Engineer: How does a nanobody cover a greasy patch with charges of both signs around it? That is the problem on Drosophila melanogaster pheromone-binding protein-related protein 6, where hydrophobic helix faces lie beside lysines and an acidic loop.

The target sequence is: QEPRRDGEWPPPAILKLGKHFHDICAPKTGVTDEAIKEFSDGQIHEDEALKCYMNCLFHEFEVVDDNGDVHMEKVLNAIPGEKLRNIMMEASKGCIHPEGDTLCHKAWWFHQCWKKADPVHYFLV

The starting nanobody is: QLQLVESGGGLVQAGGSMRLSCAASRNHFFYIMGWHRQAPGKQRELVAKIRLVRTNYADSVKGRFTISRDNTKNTVYLQMNSLKVEDTAVYYCAARDHDEEEPYWGQGTQVTVSS

Here is the predicted structure of the unmutated complex.
């Protein structure tokens, strides 16, 4: 199913914040723009740099704290705008038990779970 | 252009409590919100900040002060408990965009703690 990409989705405010976090996380992990775009707009794939990029974004979006604890519901509930919050909460409902031996793999597991749940609205910054 | 207005300051006895409010002119979720204070003759110092949902506190206020936000009211709060005379200062609300270095400041509200 084709991802939605128009002037209203993904929300511009999230894209602006995501660009800032991308500039922090991409150099730290060595992920390529191609790997990000393919996962965001194309096919789910496994790339170790991408997995750690996703974890770095989780840290910057405060989904994971310095202790490694996950705060997904708290972050989602704080999002302004009912439509964005509802879309993200619905996509994450079945993804509350991420699998993986590392934080990088757990972050990737959540992203693939979310992309499968809502491929139209999923995006990776 | 984000405007910030503090309220809730005043005189309180040592050991007492007070809650400061900071009303923002628009939604502040994507800003790093904070409270700073400046005592007479001293430099302005960070007291507490909230990014998205994570909070950070100055060591001098940990366990006594709590920052919180209400995105539906565009308001940030500072709950101050177990107040000490050394907490006496003008308290300023601050908002900083993630990609900017300089915050927007409120006008300040005076907190005076008497012994």
């Amino acid at each position: 199913q084709e991802p939605r990409r128009d002037g209203e989705w993904p929300p511009p405010a999230i894209l602006k914040l995501g660009k800032h976090f991308h500039d922090i996380c991409a150099p730290k992990t060595g992920v390529t723009d191609e790997a990000i775009k393919e996962f965001s707009d194309g096919q789910i794939h496994e790339d170790e740099a991408l997995k750690c990029y996703m974890n770095c974004l989780f840290h910057e979006f405060e989904v994971v704290d310095d202790n490694g604890d996950v705060h997904m519901e708290k972050v989602l509930n704080a999002i302004p705008g009912e439509k964005l919050r509802n879309i993200m909460m619905e996509a994450s409902k079945g993804c509350i038990h991420p699998e993986g031996d590392t934080l990088c793999h757990k972050a990737w597991w959540f992203h693939q779970c979310w992309k499968k749940a809502d491929p139209v609205h999923y995006f990776l910054v | 252009q984000l405007q910030l207005v503090e309220s809730g300051g005043g005189l309180v006895q040592a050991g007492g409590s007070m809650r400061l409010s900071c009303a923002a002119s628009r939604n502040h979720f994507f800003y790093i919100m904070g409270w700073h204070r400046q005592a007479p003759g001293k430099q302005r110092e960070l007291v507490a900040k909230i990014r998205l949902v994570r909070t950070n506190y100055a060591d001098s206020v940990k366990g006594r002060f709590t920052i919180s936000r209400d995105n539906t009211k565009n308001t940030v709060y500072l709950q101050m408990n177990s107040l000490k005379v050394e907490d006496t200062a003008v308290y300023y609300c601050a908002a900083r965009d993630h990609d900017e270095e300089e915050p927007y400041w409120g006008q300040g509200t005076q907190v005076t703690v008497s012994s």

Analyst: Every structure and outcome here comes from calculation rather than experiment. Numbering runs sequentially along each chain, with no antibody scheme.

In the binder's CDR1 loop, F30 rests on target A13, I14 and L17, and F29 on target A78, I79 and P80. In CDR2, L52 and V53 cover more of the helical surface, while R51 and R54 meet target E62. In CDR3, D97 pairs with target K16, and H98 lies against target L17 and H20.

Engineer: What does R51K+F29I+H98Y do to the starting binder?

Analyst: It comes out slightly behind in the prediction. Binder Y98 adds target F21 to the histidine's contacts, but I29 loses target I79. Binder K51 keeps a salt bridge to target E62 while giving up the arginine's contacts with E60 and F21. The losses may outweigh the gain, and the start remains the running best.

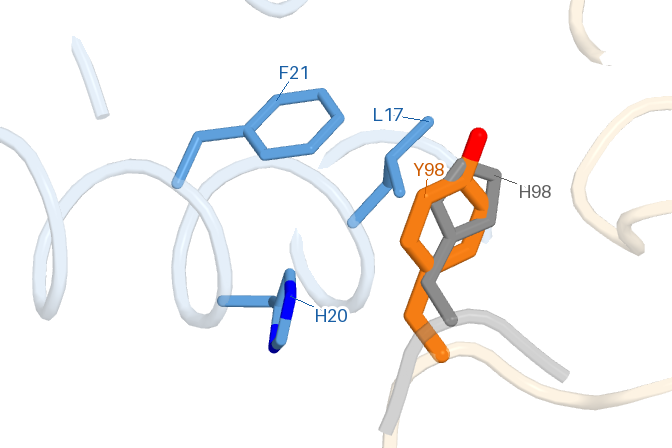
H98Y beside target L17, H20 and F21, with the old side chain gray, the new one orange and target residues blue. Dashes in these pictures mark polar contacts in a single prediction; the description keeps to bonds found in a majority of the models.

Engineer: And H28A+R96K+H98Y?

Analyst: That design scores level with the start and is not kept. Binder Y98 again reaches target F21, and binder D99 gains a hydrogen bond to target H20. Positions 28 and 96 make no lasting contact before or after. Extra contacts alone do not guarantee a better prediction.

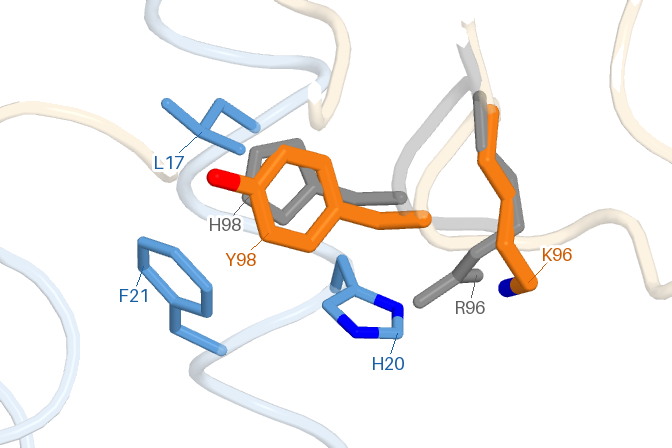
H98Y and R96K, with target L17, H20 and F21.

Engineer: What about R51K+N56D+H98Y?

Analyst: Predicted affinity rises, making this the running best. Binder Y98 covers target L17, H20 and F21, a patch suited to a larger aromatic ring, and binder D99 hydrogen-bonds to H20. Binder K51 only grazes target E62, losing both of the arginine's salt bridges, and position 56 stays off the target. N56D is the only swap not seen earlier, but its companions differ too, so it cannot take sole credit.

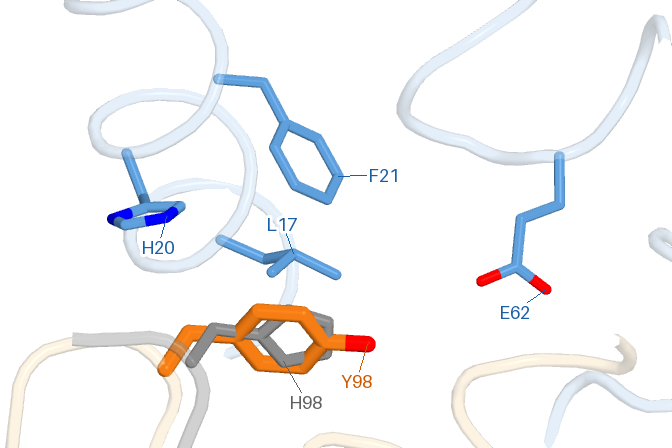
H98Y, with target L17, H20, F21 and E62.

Engineer: With those three carried forward, how does M33Q+E101T fare?

Analyst: It scores slightly above the running best and replaces it. Neither position holds a stable contact with the target, before or after. Elsewhere, binder N27 loses target P80 and binder F29 loses target I79, so the contacts do not explain the small gain.

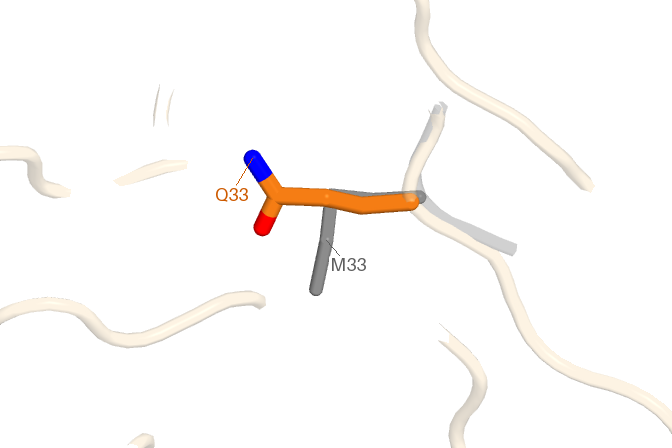
M33Q, with no target residue near enough to draw.

Engineer: What happens with Q33V+D56N+D97N?

Analyst: Predicted affinity falls sharply. Neutral N97 loses the salt bridge that binder D97 makes with target K16, while positions 33 and 56 remain out of contact. The pose shifts: binder F30 leaves target A13 and I14, and binder Y31 moves onto target L17 and F21. The lost charge pair is a plausible contributor, though this design does not isolate it.

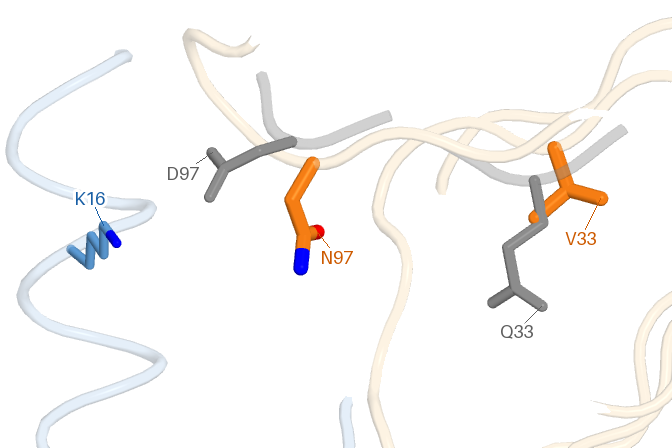
D97N and Q33V, with target K16.

Engineer: How about more aromatic surface in CDR3, with Y98W+D99Y?

Analyst: The calculation strongly disfavors it. No reliable pose emerges, so there are no new contacts to interpret. In the running best, Y98 fits against target L17, H20 and F21, and D99 hydrogen-bonds to H20. Two bulkier neighbors may crowd that helix face.

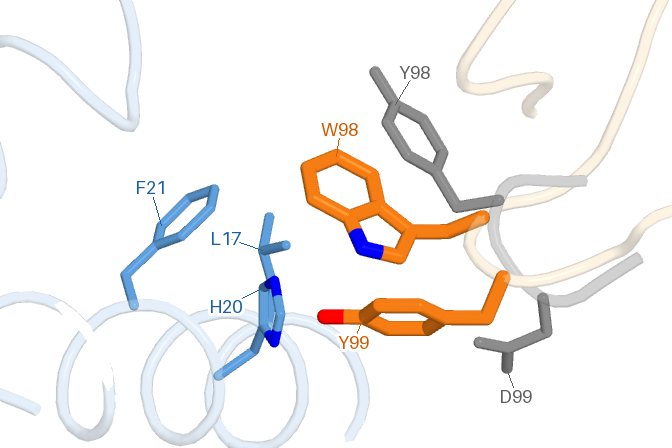
Y98W and D99Y near target L17, H20 and F21, with the old binder laid onto the new pose.

Engineer: And F30M+R54S?

Analyst: That lands far behind in the prediction, and its placement is uncertain. The swaps remove the binder's ring from target A13, I14 and L17, along with an arginine that lies against target E62 and D65 and hydrogen-bonds to the V64 backbone. Flexible methionine may replace a flat ring poorly, and serine has little reach, but their effects cannot be separated here.

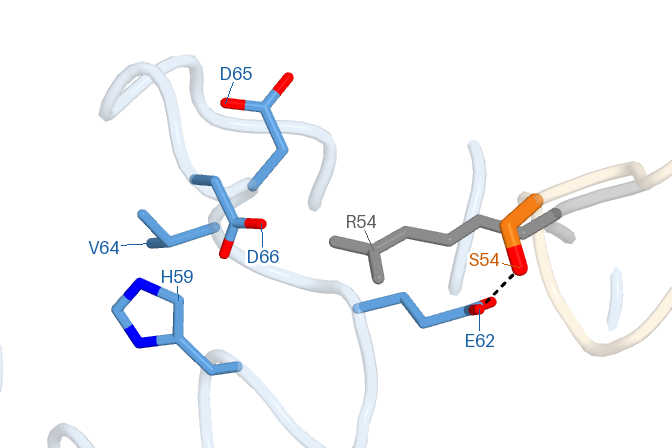
R54S, with target H59, E62, V64, D65 and D66.

Engineer: What does D97R do by itself?

Analyst: It scores slightly below the running best. The salt bridge to target K16 gives way to two positive charges close together, although the arginine also packs against that lysine. Binder F29 regains target I79, and the hydrogen bond to target H20 passes from binder D99 to the Y98 backbone. These contacts may cushion the reversal. The salt bridge looks helpful, but its loss alone seems unlikely to explain the large drop in the design containing D97N.

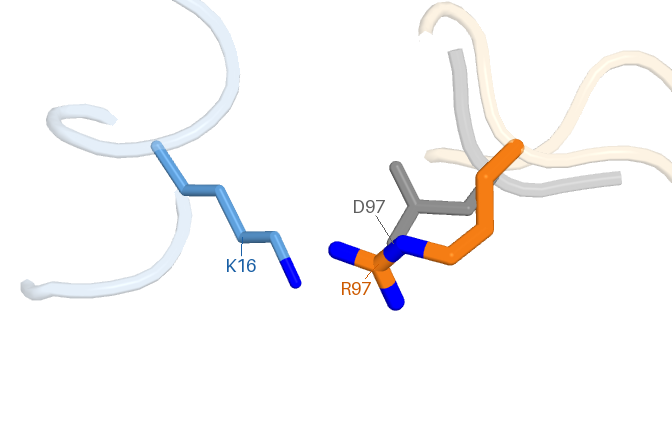
D97R beside target K16.

Engineer: What about N27W in CDR1?

Analyst: Predicted affinity falls. The tryptophan reaches target P80, where the running best's asparagine has no stable contact, but the pose moves. Binder F29 trades target A78 for L17 and I79, and binder F30 loses target A13 and I14. The new ring appears to gain its contact by unseating its neighbors.

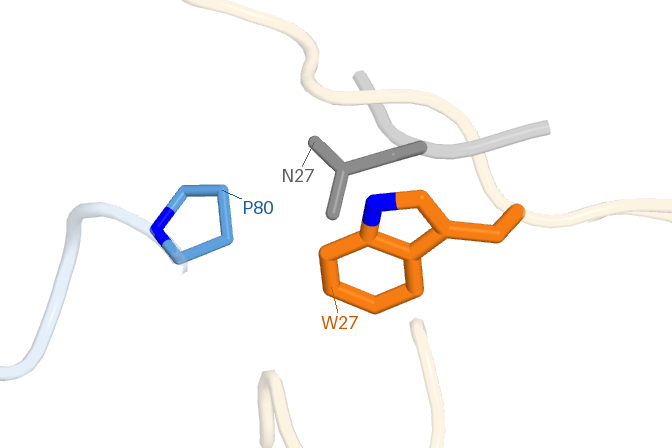
N27W beside target P80.

Engineer: How does Q33A+D56N+D97G compare?

Analyst: It scores far below the running best, with no trustworthy pose. Glycine removes the binder's charge partner for target K16 and may loosen CDR3. Both designs that change 33, 56 and 97 together fare badly, so the two positions outside the interface could matter as well.

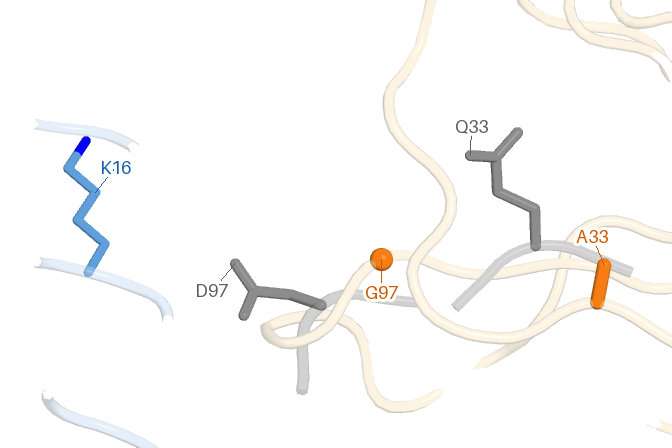
D97G and Q33A, with target K16.

Engineer: And F30V alone?

Analyst: It is heavily disfavored by the calculation. Valine keeps none of the phenylalanine's contacts with target A13, I14 and L17. Binder Y31 moves onto target L17 and F21 and binder K51 pairs with target E62, but binder F29 and R54 both lose contacts. This single swap suggests that being hydrophobic is not enough at 30, and that the ring's reach and shape matter.

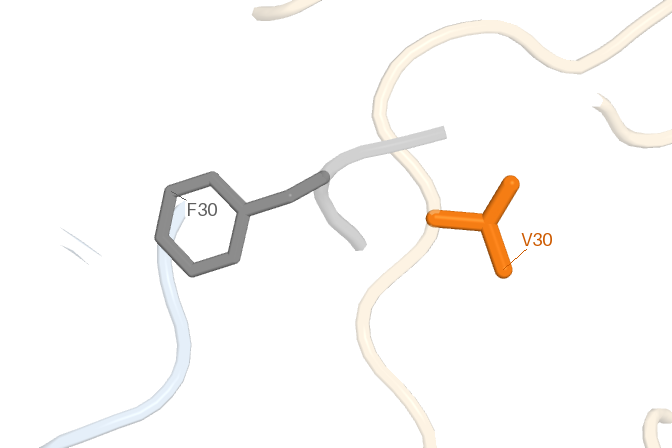
F30V, with the old binder laid onto the new pose and no target residue near enough to draw.

Engineer: What comes of F30L+L52K+Y98K?

Analyst: Predicted affinity drops steeply, and no dependable pose is found. All three original binder residues touch target L17, with L52 also against target F61 and E62. Putting two lysines into that largely greasy cluster probably carries a cost in shedding water, while position 30 also loses its ring. No one swap can be blamed.

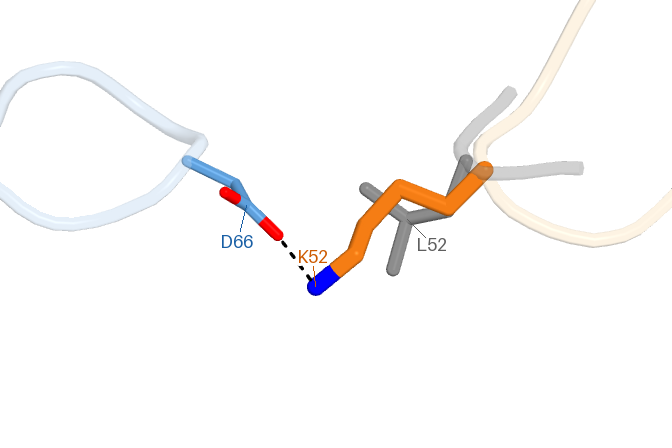
L52K near target D66, with the old binder laid onto the new pose.

Engineer: What does H28A do on its own?

Analyst: It comes out ahead in the prediction and becomes the running best. Neither histidine nor alanine has a lasting target contact, so direct contacts offer no explanation. Alanine might help the loop present binder F29 and F30. The earlier design containing H28A scores level, so any benefit may depend on the other residues present.

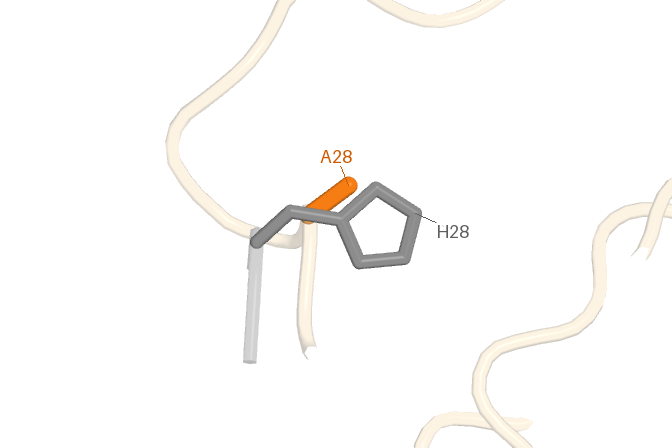
H28A, with no target residue near enough to draw.

Engineer: Keeping A28, what about R54D+D99G?

Analyst: Predicted affinity is essentially unchanged, so the running best stays. Binder D54 keeps the backbone hydrogen bond to target E62 despite their like charges, but loses target V64 and D65. Binder D99, which in the running best bonds to both target K16 and H20, becomes a glycine that just brushes H20. Binder D97 picks up a hydrogen bond to that histidine, which may compensate. Neither replaced side chain looks essential.

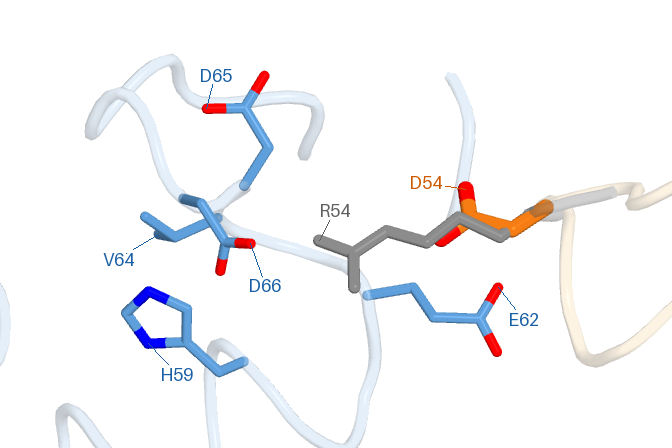
R54D, with target H59, E62, V64, D65 and D66.

Engineer: And next door, V53R?

Analyst: That scores far below the running best, and the binder cannot be placed with confidence. Its valine sits against target K74 and V75, with a backbone hydrogen bond to target E62. A long, positive arginine probably suits neither that space nor the nearby lysine.

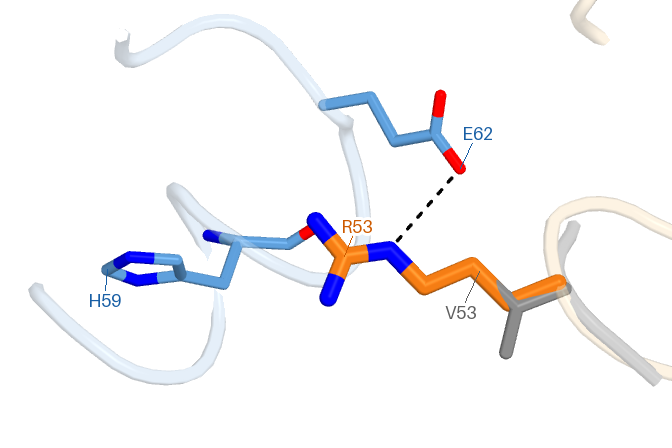
V53R near target H59 and E62, with the old binder laid onto the new pose.

Engineer: How does Y98V fare?

Analyst: It comes out far behind in the prediction. Valine touches target K16, L17 and H20 but misses F21, which tyrosine reaches. Hydrogen bonds from binder L52, N71 and D99 also disappear, although binder K51 gains a salt bridge to target E60. The tyrosine seems to help seat the wider interface.

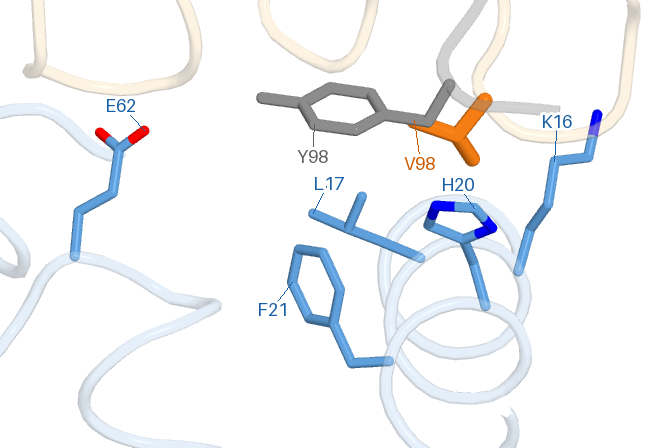
Y98V, with target K16, L17, H20, F21 and E62.

Engineer: What about N27Y+F29W+Y98N?

Analyst: The calculation disfavors it. Binder Y27 only skims target P80, and binder N98 keeps just target H20. Binder W29 touches target L17 and P80 and hydrogen-bonds to the A78 backbone, but loses I79. The pose shifts, again taking binder F30 off target A13 and I14. Larger CDR1 rings and the missing tyrosine at 98 could each contribute.

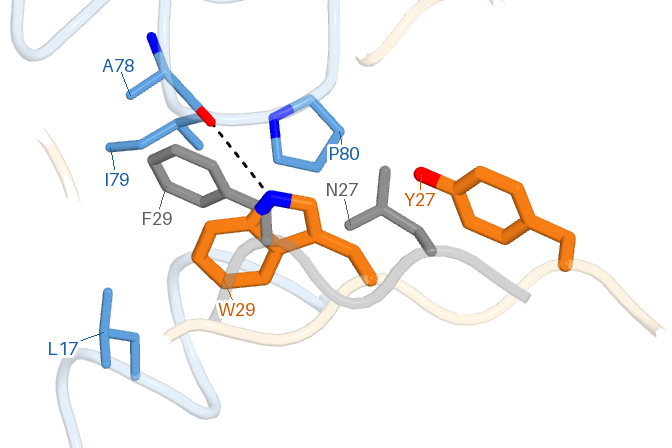
F29W and N27Y near target L17, A78, I79 and P80, with the old binder laid onto the new pose.

Engineer: And N27M?

Analyst: It scores about even with the running best and is not kept. Methionine rests on target P80, as asparagine does in this background. Binder N71 adds packing with target P80 and binder D99 with target H20, without a clear predicted benefit. A flexible chain seems easier to accommodate here than tryptophan.

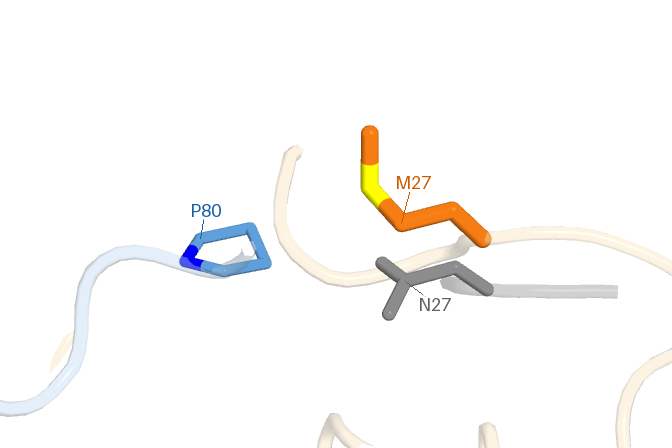
N27M beside target P80.

Engineer: Which design is best overall?

Analyst: The one carrying H28A+M33Q+R51K+N56D+H98Y+E101T. It scores far above the start, with a confidently predicted interface.

Its sequence is: QLQLVESGGGLVQAGGSMRLSCAASRNAFFYIQGWHRQAPGKQRELVAKIKLVRTDYADSVKGRFTISRDNTKNTVYLQMNSLKVEDTAVYYCAARDYDETEPYWGQGTQVTVSS

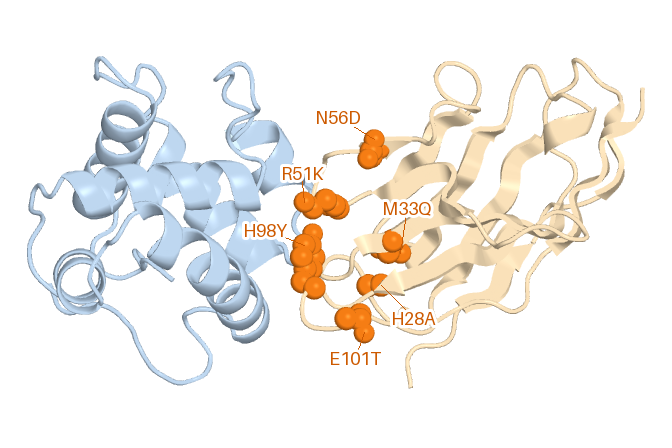
The whole final complex, with the target pale blue, the binder pale orange and side chains that differ from the start as orange spheres.

Engineer: So what does this target want from a binder?

Analyst: The predictions favor a fitted hydrophobic cluster around target L17: binder F30 reaching A13 and I14, binder L52 against F61, and binder Y98 spanning H20 and F21. Single swaps to valine support the rings at 30 and 98, while the evidence for L52 is less direct. Alongside, binder F29 covers target A78 to P80, and compact V53 fits against target K74 and V75.

At the polar edge, the favored design uses the backbone of binder 52 to 54 to hold target E62, with a mild preference for aspartate over arginine at 97, facing target K16. Binder positions 27, 54 and 99 tolerate some changes, and residues without direct contact, such as A28, can still count.

The predictions disfavor shrinking the rings at 30 or 98, designs that put positive side chains at 52 or 53, and added CDR1 bulk that pulls F30 away from target A13 and I14.